The target, the Firmicutes-type C-terminal domain of a TetR transcriptional regulator from Bacillales: MWFEYFKEHKPFFASLFRSNSTLSFQKKFLTFIMGELEKKLNTNTSVNKNIDTHIVLKFLGTAVMGILESYVLDEIDNDVEYVATQVGELMRRNI

The starting binder, a nanobody: EVQLVESGGGLVQTGGSLRLSCTASGSLSDLINAGWYRQVPGTQYELVAGIFDYTSIHYEDSVKGRFTISRDNAKNTLYLQMNSLKPEDTGMYYCAGLYSYTFGVSWGQGTQVTVSS

Residues are numbered sequentially along each chain, not by an antibody scheme. The site spans two helical stretches of the target, one bearing Tyr5, His9, Phe12, Phe13 and Leu16, the other Phe25, Lys28, Phe29 and Phe32. Between them runs a polar loop containing Ser19, Asn20 and Ser21. The nanobody starts with its framework against the first stretch, CDR2 near the loop, and CDR1 and CDR3 reaching both stretches.

All structures and binding effects here are computed, not measured. Each trial mutates the parent sequence, meaning the best design so far, and is compared with it.

## Trial 1: Tryptophans in CDR2 and CDR3

What does D53W/G104W do to the starting design?

Prediction: It binds far worse, and the complex cannot be modelled reliably. In the parent sequence, binder Asp53 hydrogen-bonds to the backbone of target Leu23, Ser24 and Phe25, while binder Gly104 grazes target Tyr5. Tryptophan cannot accept hydrogen bonds as aspartate does, and its bulk may not fit at either position.

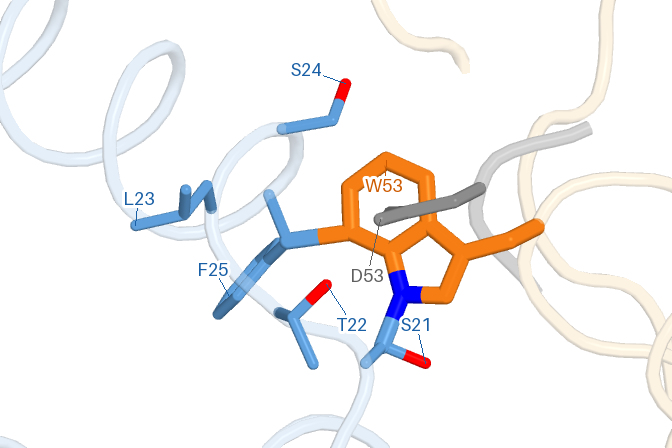
D53W near target Thr22, Leu23, Ser24 and Phe25, with the old side chain gray, the new one orange and target residues blue. Dashes in these pictures mark polar contacts in a single prediction; some don't hold up in repeat predictions, and the text doesn't count them.

## Trial 2: An acid in CDR3

How does S100E fare on its own?

Prediction: The variant is expected to bind better and becomes the parent sequence. Binder Ser100 already rests against target Lys28. Glutamate keeps that contact and adds a salt bridge, so its longer reach and negative charge probably explain the gain. Elsewhere, binder Trp107 picks up contact with target Pro11.

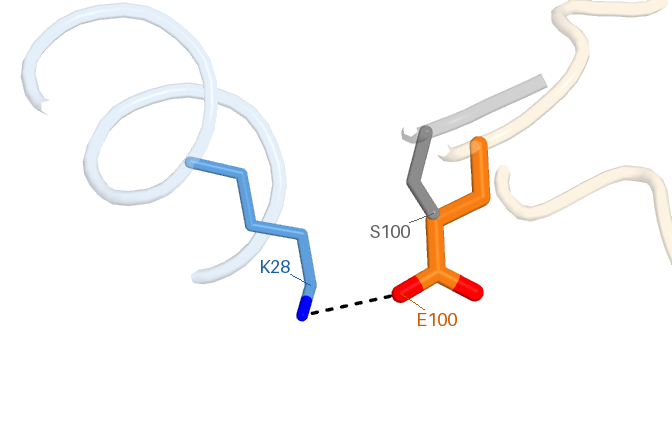
S100E beside target Lys28.

## Trial 3: Neighbors in CDR1

What happens with I32G/N33Y/A34M?

Prediction: Modelled binding is better, and all three mutations are carried forward. Binder Tyr33 keeps the contact asparagine had with target Leu16, adds packing against target Phe25, and hydrogen-bonds to target Ser24 and the Phe25 backbone. A ring tipped with a hydroxyl suits this partly greasy, partly polar spot.

Binder Gly32 gives up isoleucine's contacts with target Ser24, Phe25 and Lys28, and position 34 has no lasting contact before or after. Binder Asp53 trades some backbone hydrogen bonds for a bond to the target's Ser24 side chain and a salt bridge with its Lys28. The tyrosine is a plausible contributor, but its effect is not isolated.

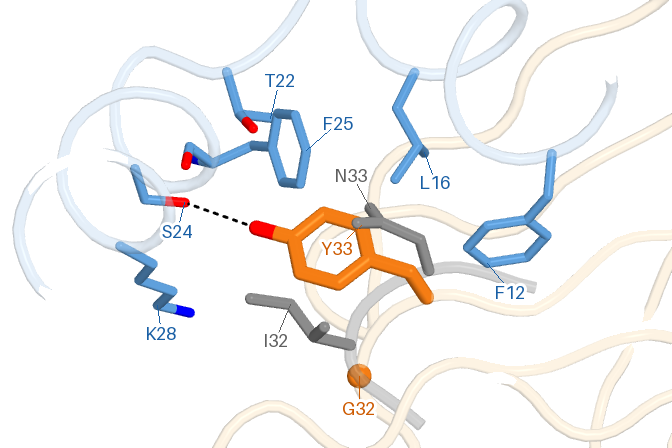
N33Y and I32G with target Leu16, Ser24, Phe25 and Lys28.

## Trial 4: An amide and an amine

Does H58Q/Y101K change the picture?

Prediction: The pair is computed to bind better and joins the parent sequence. Binder His58 lies against target Ser19 and Ser21, hydrogen-bonding to the latter. Gln58 keeps the Ser19 contact and bonds instead to the backbone of target Asn20, so a flexible amide may fit this loop well. Binder position 101 has no stable contact as tyrosine or lysine, though an indirect contribution remains possible.

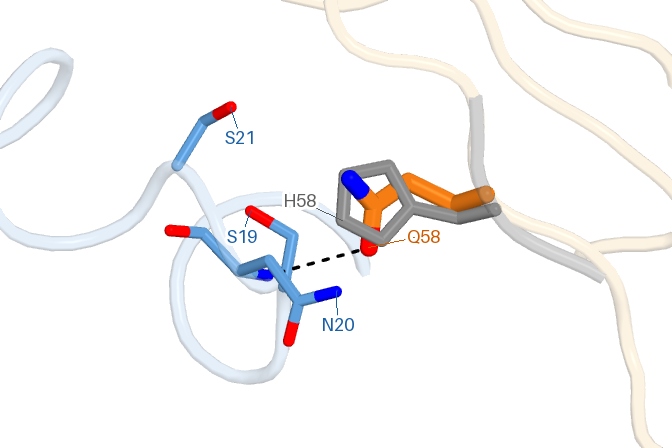
H58Q beside target Ser19, Asn20 and Ser21.

## Trial 5: Smaller side chains

What follows from F52L/A96G?

Prediction: This design binds far worse in the model. Binder Phe52 sits against target Ser15, Leu16 and Ser19, whereas leucine only skims the last two. Binder Gly96 lacks the methyl group that meets target Phe12, and binder Gln58 loses its bond to the target's Asn20 backbone. Both mutations probably loosen the packing.

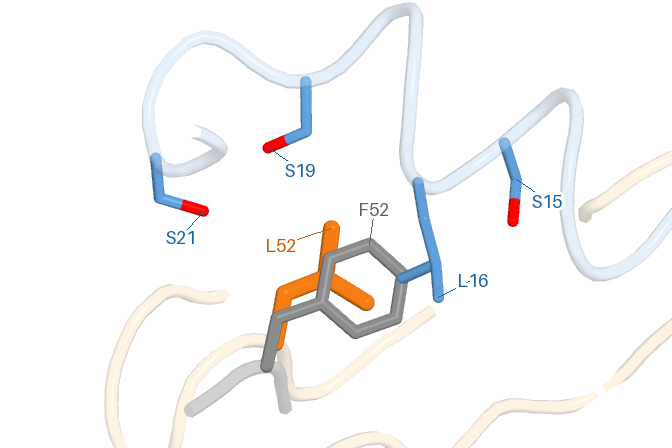
F52L with target Ser15, Leu16, Ser19 and Ser21.

## Trial 6: Exchanging phenylalanines

How does the binder respond to F52K/F103I?

Prediction: It is expected to bind worse. Binder Lys52 replaces the ring's packing with a hydrogen bond to target Ser24, while neighboring Asp53 loses its bond to that serine and its salt bridge with target Lys28. Binder Ile103 keeps the backbone hydrogen bond to target Tyr5 and gains packing with target Tyr5 and Phe6, but no longer reaches Phe13 or Phe25. The new contacts apparently do not repay the losses.

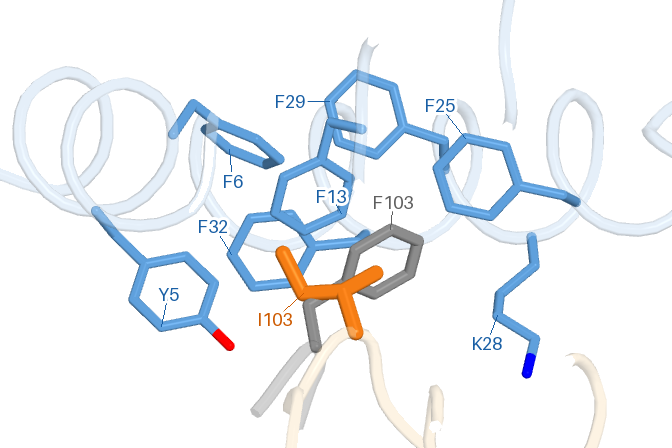
F103I among target Tyr5, Phe6, Phe13, Phe25, Phe29 and Phe32.

## Trial 7: One glycine out, another in

Where does G32I/Y54G lead?

Prediction: Computed binding is better, making this the new parent sequence. The binder's restored Ile32 leans on target Lys28, whose long hydrocarbon stem can suit a nonpolar partner. Binder position 54 has no persistent contact in either form, so any effect of glycine there may come through loop shape.

The surrounding interface shifts too. Binder Tyr33 exchanges target Phe25 for Phe12, and binder Phe52 now lies against target Ser21, Ser24 and Phe25. In the framework, Gln44 meets target Pro11 and Tyr45 hydrogen-bonds to the target's Phe12 backbone. Neither mutation can take sole credit.

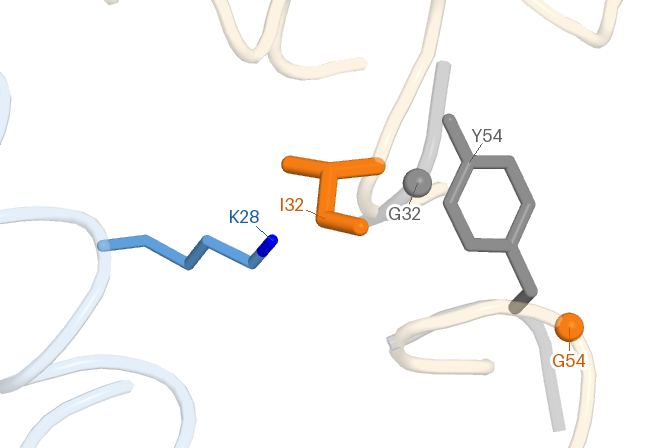
G32I and Y54G, shown with target Lys28.

## Trial 8: Larger hydrophobic side chains

What is the effect of F52W/V105L?

Prediction: The variant is modelled to bind worse. Binder Trp52 keeps target Phe25 and reaches Leu16, but leaves Ser21 and Ser24. Binder Leu105 retains the backbone bond to target Tyr5 yet loses target Phe13, as does binder Phe103. The hydrogen bond from binder Trp107 to target His9 also goes, suggesting that extra bulk disturbs a close fit.

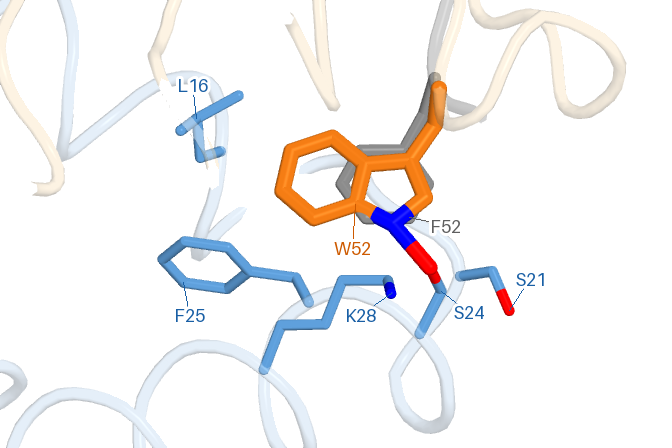
F52W with target Leu16, Ser21, Ser24 and Phe25.

## Trial 9: Branched residues for charged ones

How does E100V/K101I compare with the parent sequence?

Prediction: Binding is expected to be far worse. Binder Val100 loses both the salt bridge and the packing with target Lys28, while binder position 101 only brushes target Phe32 either way. Framework contacts with target Pro11 and Phe12 also thin out. The missing charge pair is the likeliest cause, given that glutamate helps on its own in trial 2.

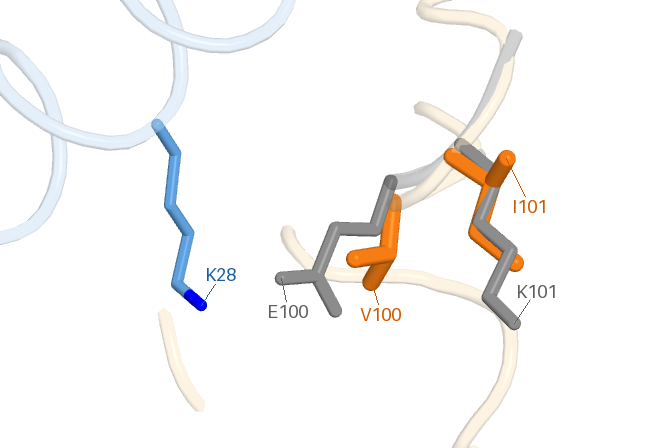
E100V and K101I, shown with target Lys28.

## Trial 10: Trading rings and amides

What does Y33N/Q58Y bring?

Prediction: It brings far worse computed binding. Binder Asn33 still touches target Leu16 but falls short of Phe12. Binder Tyr58 makes no lasting contact, giving up glutamine's hydrogen bonds to the side chain and backbone of target Asn20. The ring seems better placed by the hydrophobic helix and the amide by the polar loop, although either mutation could dominate.

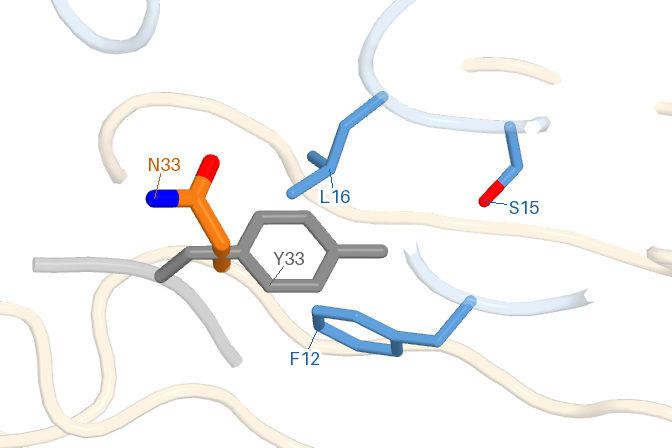
Y33N near target Phe12, Ser15 and Leu16.

## Trial 11: Histidine in CDR3

Does K101H alone make a difference?

Prediction: Modelled binding is about the same, and the parent sequence keeps Lys101. Both side chains make only glancing contact with target Phe32, so this binder position appears to contribute little directly.

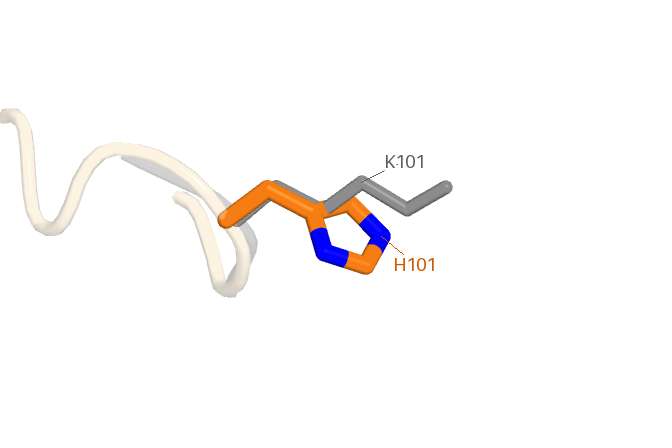
K101H, with no target residue near enough to be drawn.

## Trial 12: Leucine and phenylalanine change places

What comes of F52L/L98F?

Prediction: The swap is expected to bind far worse. Binder Leu52 meets target Thr22 instead of Ser21, Ser24 and Phe25. Binder Phe98 keeps target Phe12 but exchanges Phe13 for Phe25, and some framework contacts with target Pro11 and Phe12 disappear. Since overall composition is unchanged, the placement of each shape seems to matter.

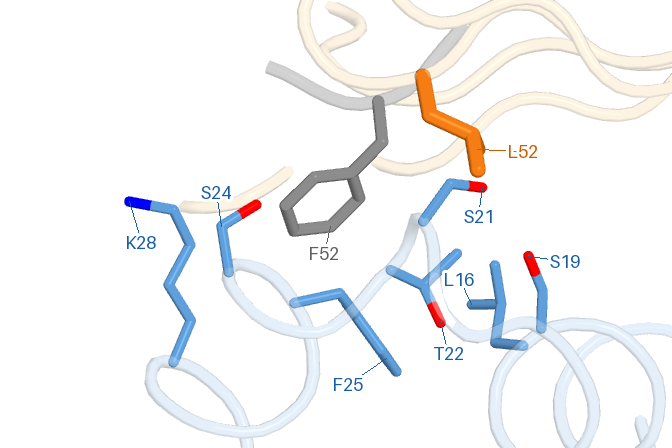
F52L with target Ser21, Thr22, Ser24 and Phe25.

## Trial 13: A hydroxyl and a positive charge

How does F52Y/L98R turn out?

Prediction: It is computed to bind far worse, with no dependable arrangement on the target. Binder Leu98 normally nestles against target Phe12 and Phe13, where burying a charged arginine would probably be costly. Tyrosine adds only a hydroxyl to binder Phe52, but there are no trustworthy new contacts by which to judge its share.

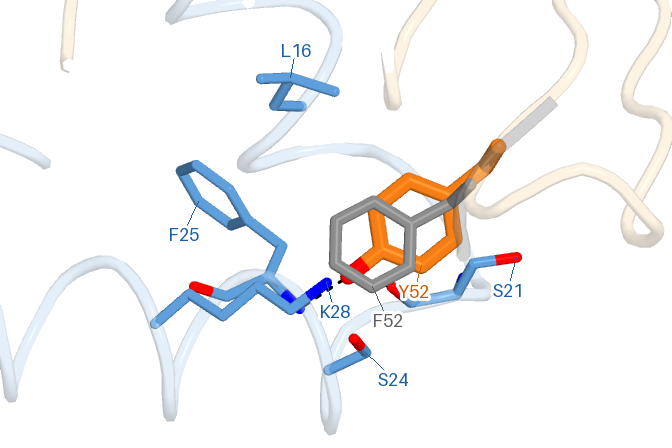
F52Y, shown with target Leu16, Ser21, Ser24 and Phe25.

## Trial 14: Leucines for polar residues

What happens under Q58L/T102L?

Prediction: The design binds far worse in the model. Binder Leu58 cannot make glutamine's hydrogen bonds to target Asn20, and the backbone of binder Ile57 loses its bond to that residue too. Binder position 102 stays at the fringe of target Phe32. Losing the polar links to the loop is the more likely explanation.

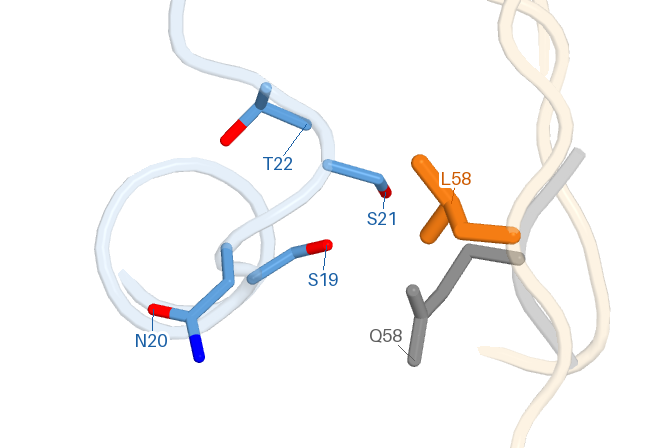
Q58L beside target Ser19, Asn20, Ser21 and Thr22.

## Trial 15: A mutation in each CDR

What does Y33H/F52N/L98I do?

Prediction: Far worse binding is expected. Binder His33 and Ile98 keep the same target partners as their predecessors. Binder Asn52 hydrogen-bonds to target Ser21 but loses Ser24 and Phe25, and framework contacts with target Pro11 and Phe12 recede. The missing ring at 52 is a reasonable suspect, though the other mutations may subtly alter the fit.

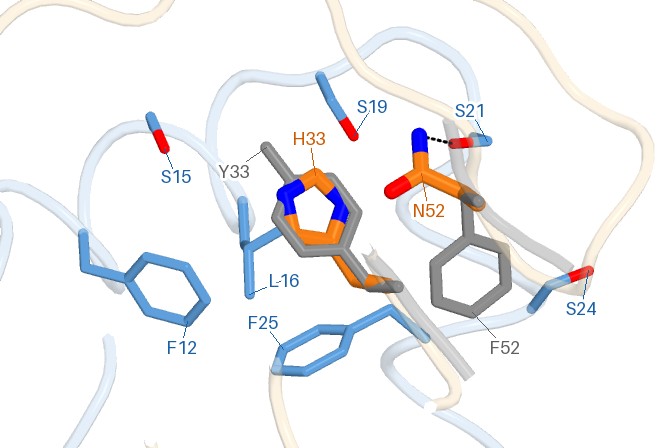
F52N and Y33H with target Phe12, Leu16, Ser21, Ser24 and Phe25.

## Trial 16: Tyrosine, proline and arginine

How does G54Y/I57P/K101R fare?

Prediction: Modelled binding is far worse. Binder Pro57 loses the backbone hydrogen bond that isoleucine makes to target Asn20. Proline has no backbone NH and restricts the chain, so it may distort this part of CDR2. Binder Tyr54 and Arg101 add no firm contact, while binder Tyr45 lets go of target Pro11 and Phe12. Removing the flexible glycine could also play a part.

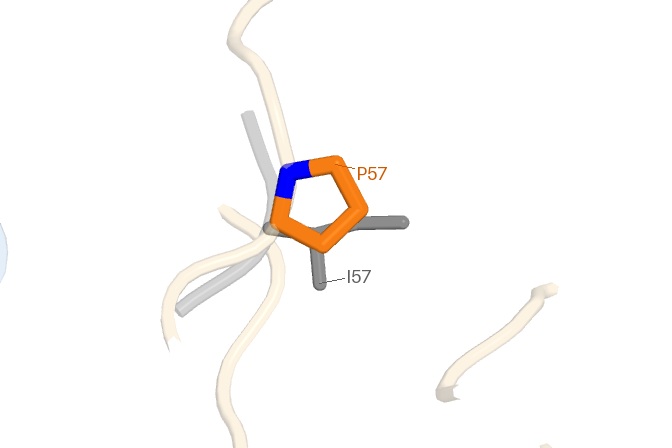
I57P, with no target residue close enough to appear.

## Trial 17: Methionine and threonine in CDR3

What is the result of G97M/V105T?

Prediction: The variant is computed to bind about as well, and the parent sequence stays. Binder Thr105 keeps the backbone bond to target Tyr5 and the contact with Phe12, but drops His9 and Phe13. Binder Met97 loses glycine's faint touch on target Phe12. Elsewhere, binder Trp107 loses its hydrogen bond to target His9, and binder Ser56 gains one to target Ser21. The contacts do not clearly explain why the losses cost so little.

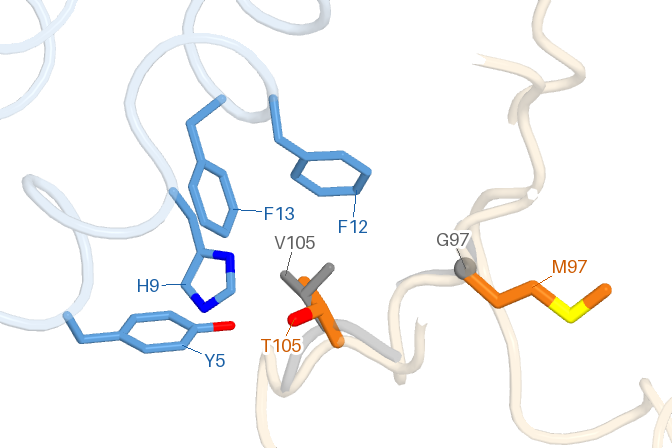
V105T and G97M with target Tyr5, His9, Phe12 and Phe13.

## Trial 18: Histidine and lysine

Where does Q58H/F103K leave the design?

Prediction: It is expected to bind far worse, and no reliable complex emerges. Binder Phe103 sits among target Phe13, Phe25, Phe29 and Phe32, next to Lys28. Lysine there would put a charge in an oily patch beside another positive group, which is probably unfavorable. Returning binder position 58 to histidine may also forfeit the bonds to target Asn20.

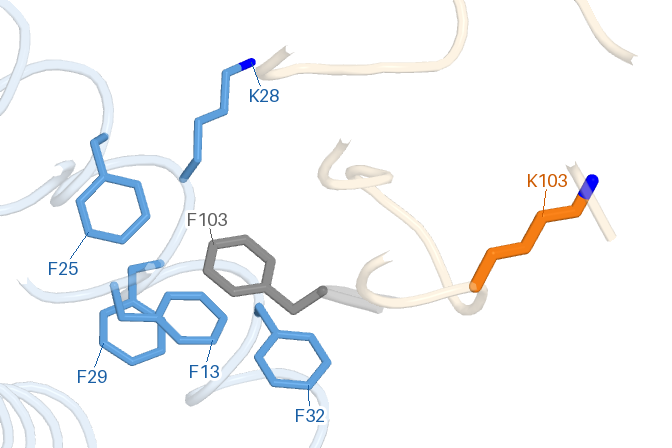
F103K laid onto the parent sequence's pose, with target Phe13, Phe25, Lys28, Phe29 and Phe32.

## The best design and what the target wants

The best design comes from trial 7 and is predicted to bind far better than the start. It carries N33Y/A34M/Y54G/H58Q/S100E/Y101K, with Ile32 removed and then restored.

Its sequence: EVQLVESGGGLVQTGGSLRLSCTASGSLSDLIYMGWYRQVPGTQYELVAGIFDGTSIQYEDSVKGRFTISRDNAKNTLYLQMNSLKPEDTGMYYCAGLYEKTFGVSWGQGTQVTVSS

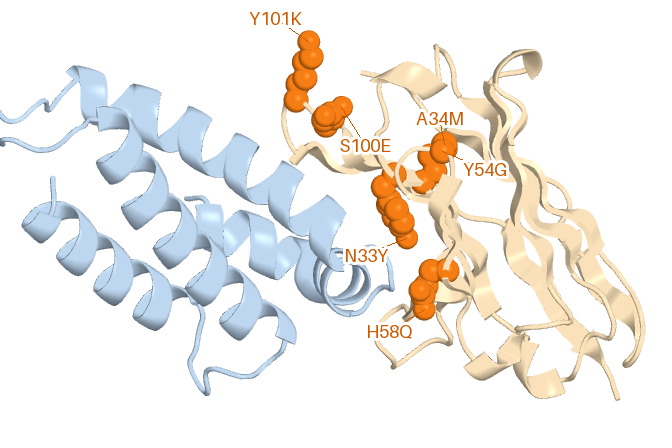
The final complex, with the target pale blue, the binder pale orange and side chains that differ from the start as orange spheres.

The predictions favor closely fitted hydrophobic side chains over the target's aromatic helices. Binder Phe103 occupies the phenylalanine cluster, binder Leu98 covers target Phe12 and Phe13, and binder Tyr33 spans target Phe12 and Leu16. The binder's Tyr37, Tyr45, Ala96, Val105 and Trp107 also gather around target Phe12. Binder Phe52 meets target Phe25, and every variant replacing it is predicted to bind worse, though always alongside other mutations.

Around this core, they favor matched polar groups. Binder Glu100 pairs with target Lys28, the only gain traced to a single mutation, while binder Gln58 and the Ile57 backbone hydrogen-bond to target Asn20.

Judging from combined mutations, the predictions argue against positive charges at binder positions 98 and 103, hydrophobic replacements at 58 and 100, proline at 57, and paired tryptophans at 53 and 104. They leave room for histidine at 101, or methionine at 97 together with threonine at 105, but show no advantage in either.